# Redesigning an antibody against a DUF4177 protein

The target is a DUF4177 domain-containing protein from Bacteroidota: MKRFEYKTVKVEPKGFWQTKLDPEELDKILNALGQEGWELVGMQDLAVSGTSWTFHYTFKRTLN

The starting binder is an antibody Fv: VH: EVQLVESGGGLVQPGGSLRLSCATSGYNFDDARIHWVRQAPGKGLEWVASIRVEFAVPNYNQRFKGRFTISLDKSKRTAYLQMNSLRAEDTAVYYCASVDSPDALYWGQGTLVTVSS VL: DIQMTQSPSSLSASVGDRVTITCRASQSLYEAGKNLLHWYQQKPGKAPKVLISYASSLQSGVPSRFSGSGSGTDFTLTISSLQPEDFATYYCQHGLSKPWTFGQGTKVEIK

Predicted structure:
Amino acid sequence: MKRFEYKTVKVEPKGFWQTKLDPEELDKILNALGQEGWELVGMQDLAVSGTSWTFHYTFKRTLN
Amino acid sequence: EVQLVESGGGLVQPGGSLRLSCATSGYNFDDARIHWVRQAPGKGLEWVASIRVEFAVPNYNQRFKGRFTISLDKSKRTAYLQMNSLRAEDTAVYYCASVDSPDALYWGQGTLVTVSS
Amino acid sequence: DIQMTQSPSSLSASVGDRVTITCRASQSLYEAGKNLLHWYQQKPGKAPKVLISYASSLQSGVPSRFSGSGSGTDFTLTISSLQPEDFATYYCQHGLSKPWTFGQGTKVEIK
Repeated sequence: MKRFEYKTVKVEPKGFWQTKLDPEELDKILNALGQEGWELVGMQDLAVSGTSWTFHYTFKRTLN
Repeated sequence: EVQLVESGGGLVQPGGSLRLSCATSGYNFDDARIHWVRQAPGKGLEWVASIRVEFAVPNYNQRFKGRFTISLDKSKRTAYLQMNSLRAEDTAVYYCASVDSPDALYWGQGTLVTVSS
Repeated sequence: DIQMTQSPSSLSASVGDRVTITCRASQSLYEAGKNLLHWYQQKPGKAPKVLISYASSLQSGVPSRFSGSGSGTDFTLTISSLQPEDFATYYCQHGLSKPWTFGQGTKVEIK
């Protein structure tokens, strides 16, 4: 029976020098987690109006 | 108290290499983004590179991407700037600066790198 | 890259003078309801210090004689009554996208 562990990562800007999430940096974060066996299964943001400072990315990984 | 302490500066010949260190304490290192910013003598400020500590994700000013590498040692709460193929125009004071929240920016005192024959 | 141009490059002023420094960006710095423009003060031999964030928000502990204004591409730092400790170099810097470029600086000297 396959079992999974889950991880949710908050990705947000860090201060004055990046007020919006950089797609290139996001790809690097996702690829770093992927190298550790994490698979992205969902994403949500905290903004209703289409402007968002913070995203939550949920990953799963197979338990052995 | 938050402290950022740069070290590793000095005199180096053109074509040489040098590794700078930024030792940090007194704040949440794991949530931080650490930047290197340089200032040539009598000149303005220039962003060099940054690293997001949690994921060890680097970002580079394209001017320096092929020659400079930013890295971490999380056990020492330290960031590094490896500088290769140094040129005279790389002579500057190198600052580390750290951001760990939207309203907290910390700076070190800087370390001087002189590239000269 | 976003170019940041400050004017003037230097000025001489007396204690009590009103000082105005301008910063122009090569593209708008307005995004998501904020102007992503910051002002720094740097004294010789010291690291820069943030004075004003997001064009007009005064940092904690910064005297009220400092103020920032402007929007989009044109921004102004004003010192309403120059004090002896205000003789320094001032930089603008954008926070929109990498590389985070700085203006060339404005040196404020005592007359």

Binder residues are marked HC (heavy chain) or LC (light chain), and unmarked residues belong to the target. Numbering runs sequentially along each chain, without an antibody scheme.

The site centers on a loop from Glu12 to Asp22, flanked by a strand bearing Val9 and a helix bearing Glu25, Lys28 and Ile29. Phe16 and Trp17 project between the antibody chains. All structures and changes in binding here are computed, not measured. Each trial modifies the best design so far, the incumbent.

Trial 1. HC F55L shrinks a CDR-H2 residue resting on Val9 and Ile29, while LC S53W enlarges a framework residue touching Phe16. The pair is predicted to destabilize the complex severely. No reliable pose emerges, so lost packing and crowding are both only guesses.

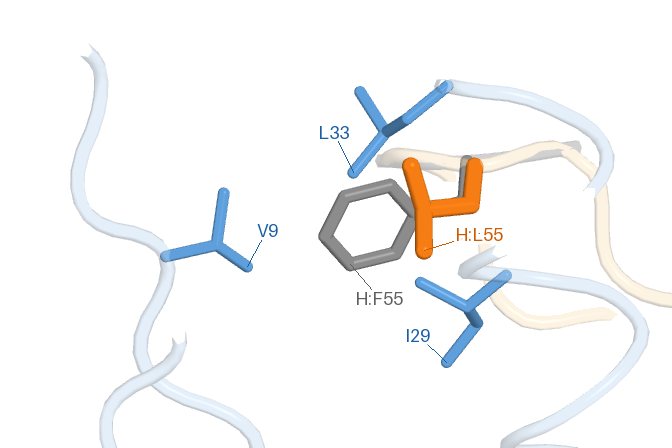
HC F55L, overlaid on the earlier pose near Val9, Ile29 and Leu33, with the old side chain gray, the new one orange and target residues blue. In every panel, a dashed line is a polar contact in that particular model; the description keeps to bonds found in a majority of the models.

Trial 2. HC P58R replaces a proline whose backbone hydrogen-bonds to Lys28, and LC K98Q removes a lysine paired with Asp22 and Glu24. The change is predicted to be neutral and is not kept. The backbone bond survives, but both salt bridges go. Relief of repulsion from Lys28, or a new bridge from HC Arg52 to Glu25, may compensate.

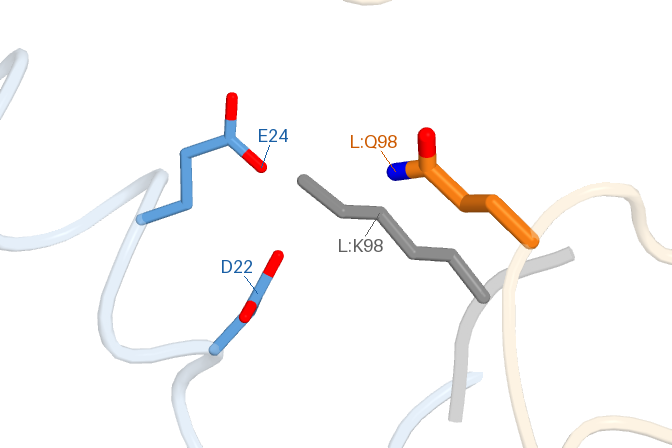
LC K98Q beside Asp22 and Glu24.

Trial 3. HC P58T revisits that proline, alongside HC S101G at a CDR-H3 serine grazing Lys14. The prediction is essentially level, and the starting design stays. HC Gly101 gains a backbone bond to Gly15, while LC Lys98 loses Asp22. The Lys28 bond again persists, as expected of a main-chain contact.

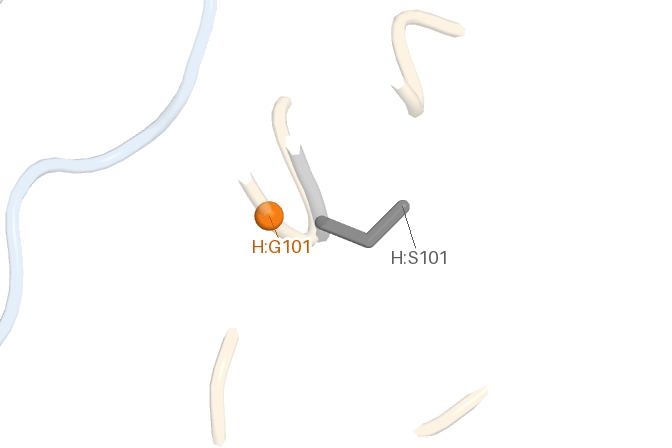
HC S101G, with no target residue close enough to draw.

Trial 4. HC R52Y replaces an arginine that hydrogen-bonds to the Glu12 backbone but sits near positive Lys14. With it come HC P102R, HC A104T and LC L96E, at positions without steady contacts. This is a predicted gain, and the variant becomes the incumbent. HC Tyr52 keeps the bond and packs against Val11, Glu25 and Ile29, while LC Glu96 pairs with Lys20. The other two contribute little contact. Better packing and charge matching probably help, though neither is isolated.

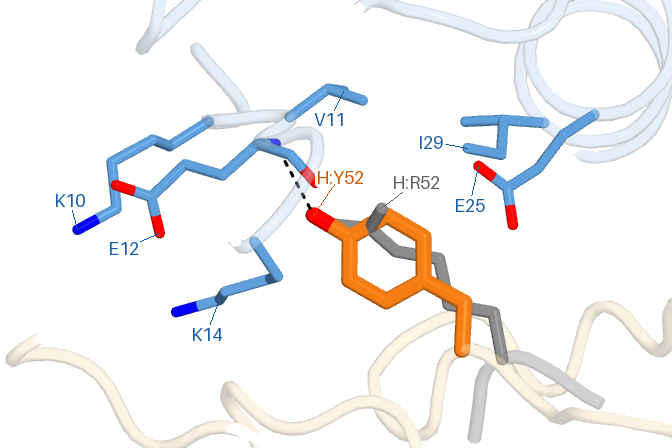
HC R52Y among Val11, Glu12, Lys14, Glu25 and Ile29.

Trial 5. In CDR-H3, HC A97I enlarges an alanine against Trp17, and HC V99T adds a hydroxyl where valine touches Lys14 and Phe16. The pair is predicted to stabilize the complex and is carried forward. HC Ile97 only brushes Trp17, but HC Thr99, Asp100 and Asp103 now hydrogen-bond to the backbone of Lys14, Gly15 and Phe16, respectively. Satisfying the loop's exposed polar groups plausibly explains the gain.

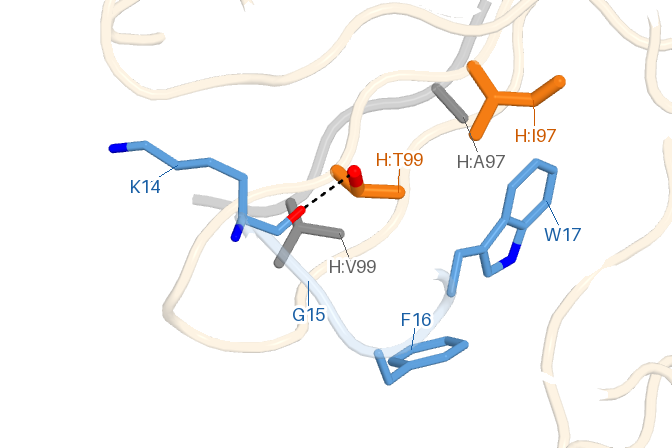
HC V99T and HC A97I beside Lys14, Gly15, Phe16 and Trp17.

Trial 6. HC N59K replaces a hydrogen-bond partner of Glu25, and LC L36A trims a leucine lying against Thr19. A large predicted loss follows, with no dependable pose. Although lysine might seem to suit glutamate, it may be too long here. The missing leucine packing could equally be responsible.

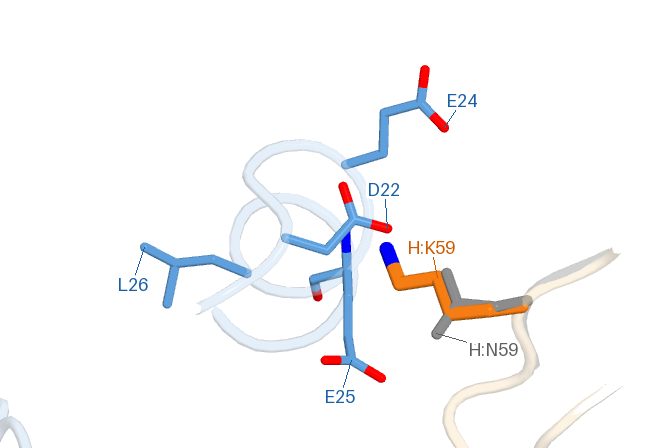
HC N59K, overlaid on the earlier pose near Asp22, Glu24 and Glu25.

Trial 7. LC A32G removes a methyl group touching the target's Trp53, and LC S53Y replaces a serine that now lacks steady contact. The variant comes out ahead in the prediction and takes over as incumbent. LC Tyr53 packs on Phe16, LC Glu31 reaches Trp53, and LC Tyr54 hydrogen-bonds to Thr19, although HC Asp103 lets go of Phe16. Aromatic packing and a more flexible CDR-L1 may both contribute.

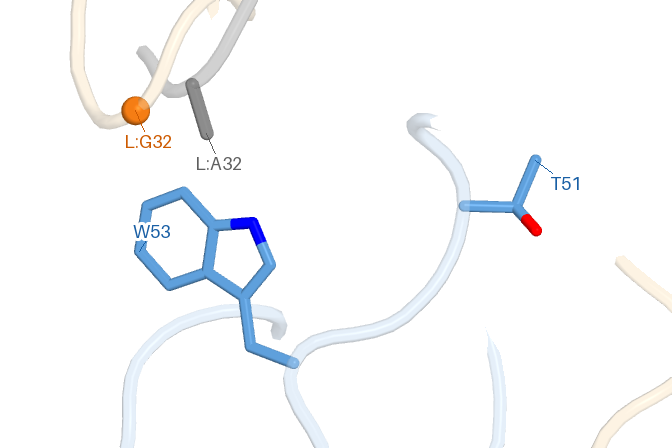
LC A32G near Thr51 and Trp53.

Trial 8. HC Y52R, HC R102P and LC Y53S restore starting residues, joined by HC T104S. HC Tyr52 lies against Lys14, Glu25 and Ile29, and LC Tyr53 against Phe16. The other two have little or no contact. The set is predicted to be strongly deleterious. HC Arg52 keeps the Glu12 bond but no longer packs on Lys14 or Ile29, and HC Asp100 loses Gly15. Serine still touches Phe16, yet the two rings probably fit better.

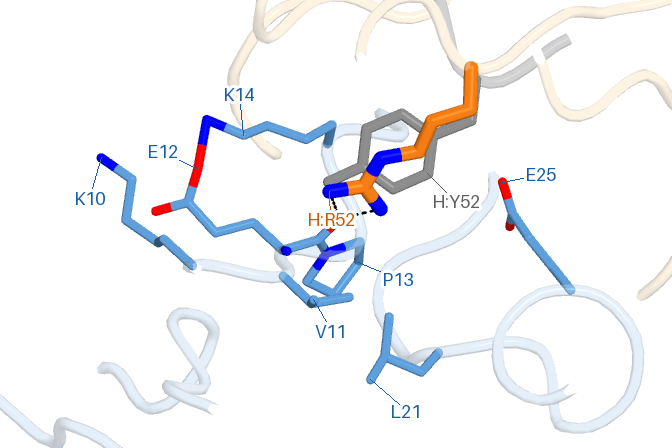
HC Y52R among Val11, Glu12, Lys14 and Glu25.

Trial 9. HC D31W and LC E96Y replace the salt-bridge partners of Lys14 and Lys20. LC W100M alters a residue covering Trp17 and Gln18, and LC Q59L one that skims Phe16. The design comes out behind in the prediction. The new aromatics still contact the lysines but cannot pair with their charges, LC Met100 reaches only Gln18, and LC Leu59 makes no steady contact. The lost bridges and reduced Trp17 cover are likely costs.

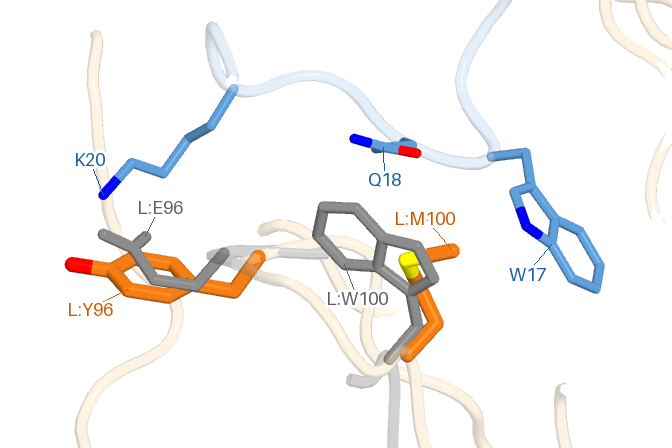
LC W100M and LC E96Y near Trp17, Gln18 and Lys20.

Trial 10. LC Y53R and LC Y54F alter two tyrosines against Phe16, the second also hydrogen-bonded to Thr19. The predicted loss is large. Both replacements still pack on Phe16, but the Thr19 bond disappears, and Trp17 loses HC His35 and Val37. These surface changes may unseat the loop from its pocket.

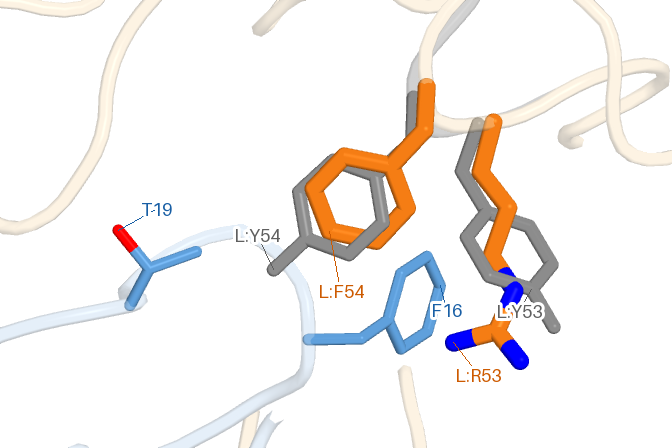
LC Y54F and LC Y53R beside Phe16 and Thr19, with the old binder overlaid on the new pose.

Trial 11. HC N59K and LC L36A return on the current incumbent, where the asparagine still bonds to Glu25 and the leucine touches both Thr19 and Lys20. Again the pair is predicted to destabilize the complex greatly, leaving no trustworthy pose. The changes adopted in trial 7 do not rescue it.

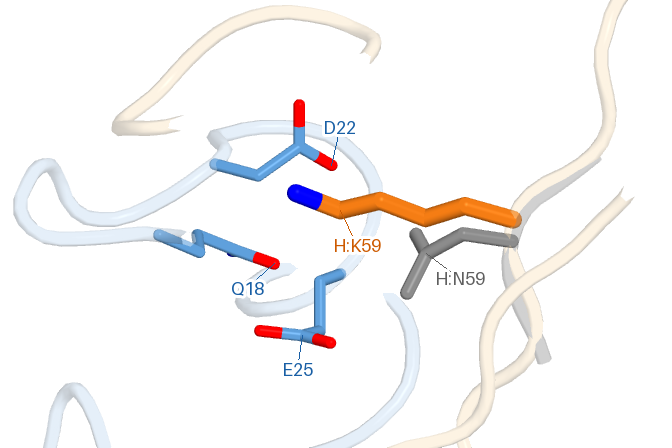
HC N59K, overlaid on the earlier pose near Gln18, Asp22 and Glu25.

Trial 12. HC N59R puts arginine at the Glu25 contact, while HC D31M removes the charge paired with Lys14. This is predicted to be highly deleterious, and the pose is unresolved. Every variant with a long, positive residue at HC 59 has lost its pose, suggesting crowding or repulsion from Lys28, though each carries a second substitution.

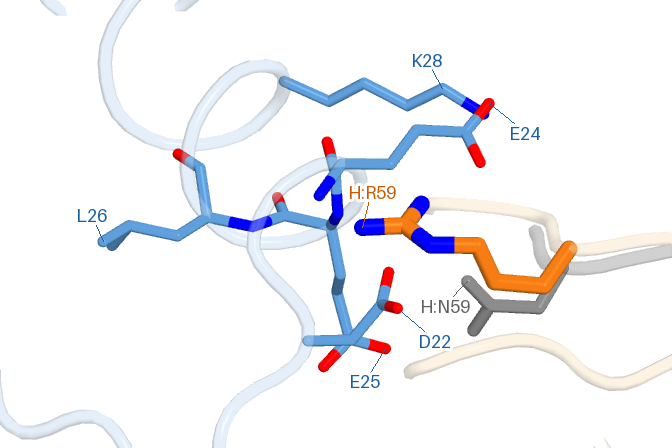
HC N59R, overlaid on the earlier pose near Glu24, Glu25 and Lys28.

Trial 13. HC R33H shortens a CDR-H1 arginine that bonds to the Glu12 and Pro13 backbone, Gln18 and Glu25. HC T99E replaces the threonine bonded to the Lys14 backbone. The variant falls far behind in the prediction. Histidine merely packs on Gln18, while glutamate bonds to the Phe16 and Trp17 backbone instead. Those new bonds apparently cannot replace the arginine's network.

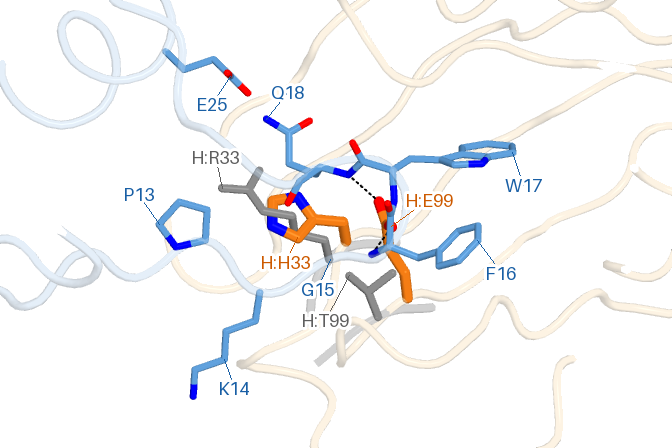
HC R33H and HC T99E near Pro13, Lys14, Phe16, Trp17, Gln18 and Glu25.

Trial 14. HC Y52H changes the tyrosine bonded to Glu12, and LC E96W the partner of Lys20. HC S101T and LC G32Y alter light contacts with the loop and Trp53, respectively. A steep predicted loss results. Histidine keeps Glu25 and Ile29 but misses Glu12, tryptophan only packs on Lys20, and the other two lack steady contact. HC Asp31 also loses its Lys14 bridge, so weaker polar anchoring is a likely cause.

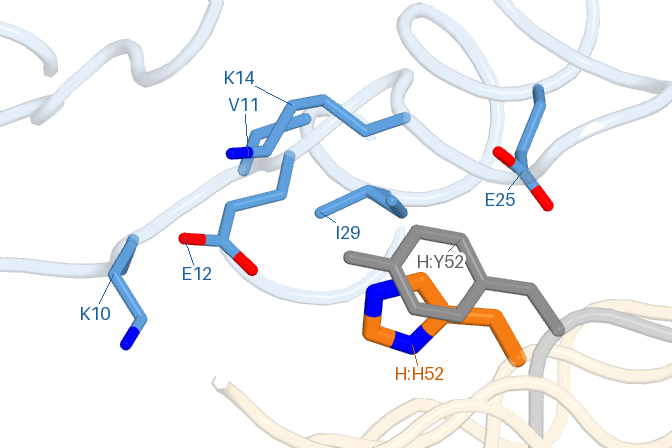
HC Y52H among Glu12, Lys14, Glu25 and Ile29.

Trial 15. LC H38K replaces a histidine that packs on Phe16 and bonds to its backbone. LC G95A, HC S101L and HC T104D change residues that only skim the loop. Together they are predicted to destabilize the complex sharply. The lysine keeps the bond but packs on Trp17, as does the alanine. HC Leu101 bonds to Lys14 through its backbone, and HC Asp104 has no steady contact. Charge and bulk beside Trp17 may disturb the pocket.

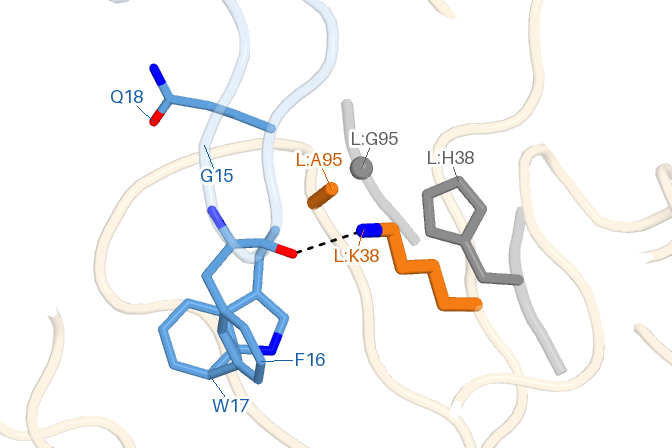
LC H38K and LC G95A near Gly15, Phe16, Trp17 and Gln18.

Trial 16. HC Y52F and LC Y54F remove hydroxyls from the tyrosines bonded to Glu12 and Thr19. HC D100Y replaces the backbone partner of Gly15, and HC S101E a marginal loop contact. The combination is predicted to be deleterious. The pose shifts, all three bonds vanish, and neither new CDR-H3 residue holds the target. HC Phe52 retains its packing, hinting that the hydroxyl matters as well as the ring.

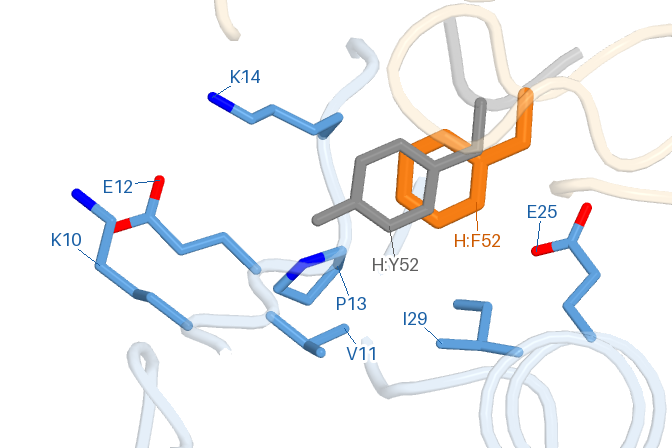
HC Y52F among Glu12, Lys14, Glu25 and Ile29.

Trial 17. In CDR-L3, LC G95V enlarges a glycine grazing Trp17 and Thr19, while LC W100Y replaces the indole covering Trp17 and Gln18. The result is a predicted loss. Valine packs on Trp17, tyrosine trades its packing for a hydrogen bond to Gln18, and LC Tyr54 loses Phe16. The original arrangement probably cradles the loop better.

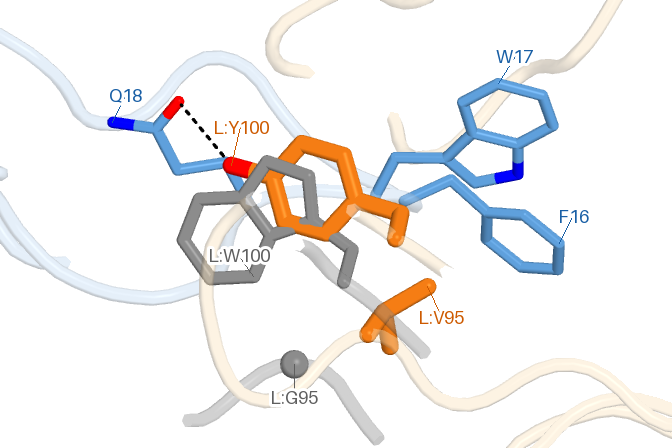
LC W100Y and LC G95V beside Phe16, Trp17 and Gln18.

The best design overall comes from trial 7: VH: EVQLVESGGGLVQPGGSLRLSCATSGYNFDDARIHWVRQAPGKGLEWVASIYVEFAVPNYNQRFKGRFTISLDKSKRTAYLQMNSLRAEDTAVYYCISTDSRDTLYWGQGTLVTVSS VL: DIQMTQSPSSLSASVGDRVTITCRASQSLYEGGKNLLHWYQQKPGKAPKVLIYYASSLQSGVPSRFSGSGSGTDFTLTISSLQPEDFATYYCQHGESKPWTFGQGTKVEIK

It carries HC R52Y, A97I, V99T, P102R and A104T, plus LC A32G, S53Y and L96E. It has a confidently modelled interface and comes out far ahead of the start in the prediction.

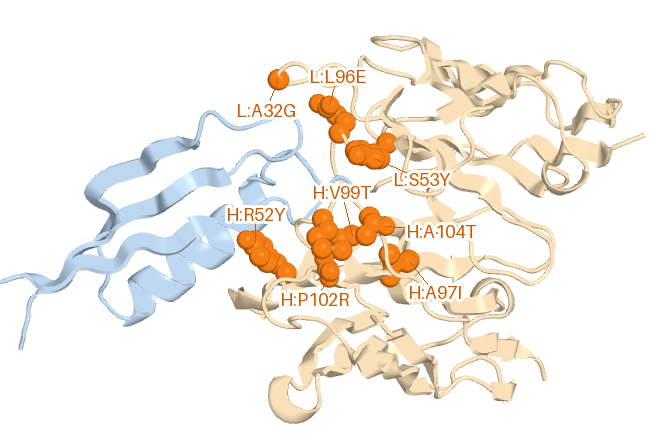
The final complex, with the target pale blue, the binder pale orange and substituted side chains as orange spheres.

What does this target want? Substitutions were always combined, so individual preferences remain inferences. The predictions favor a largely hydrophobic pocket for Trp17, lined by HC His35, Val37, Trp47, Ile97 and Leu105 and LC Trp100 and Phe102, with the rings of LC His38, Tyr53 and Tyr54 around Phe16.

Around that core, they favor tyrosines that both pack and hydrogen-bond at HC 52 and LC 54, a small hydroxyl-bearing residue at HC 99, and arginine at HC 33 to link loop and helix. Acidic side chains at HC 31 and LC 96 suit Lys14 and Lys20, while HC Phe55 and LC Leu36 supply packing. The predictions argue against long, positive residues at HC 59, added bulk at LC 95, a smaller side chain at LC 100, and trading the salt bridges to the loop's lysines for hydrophobic contact.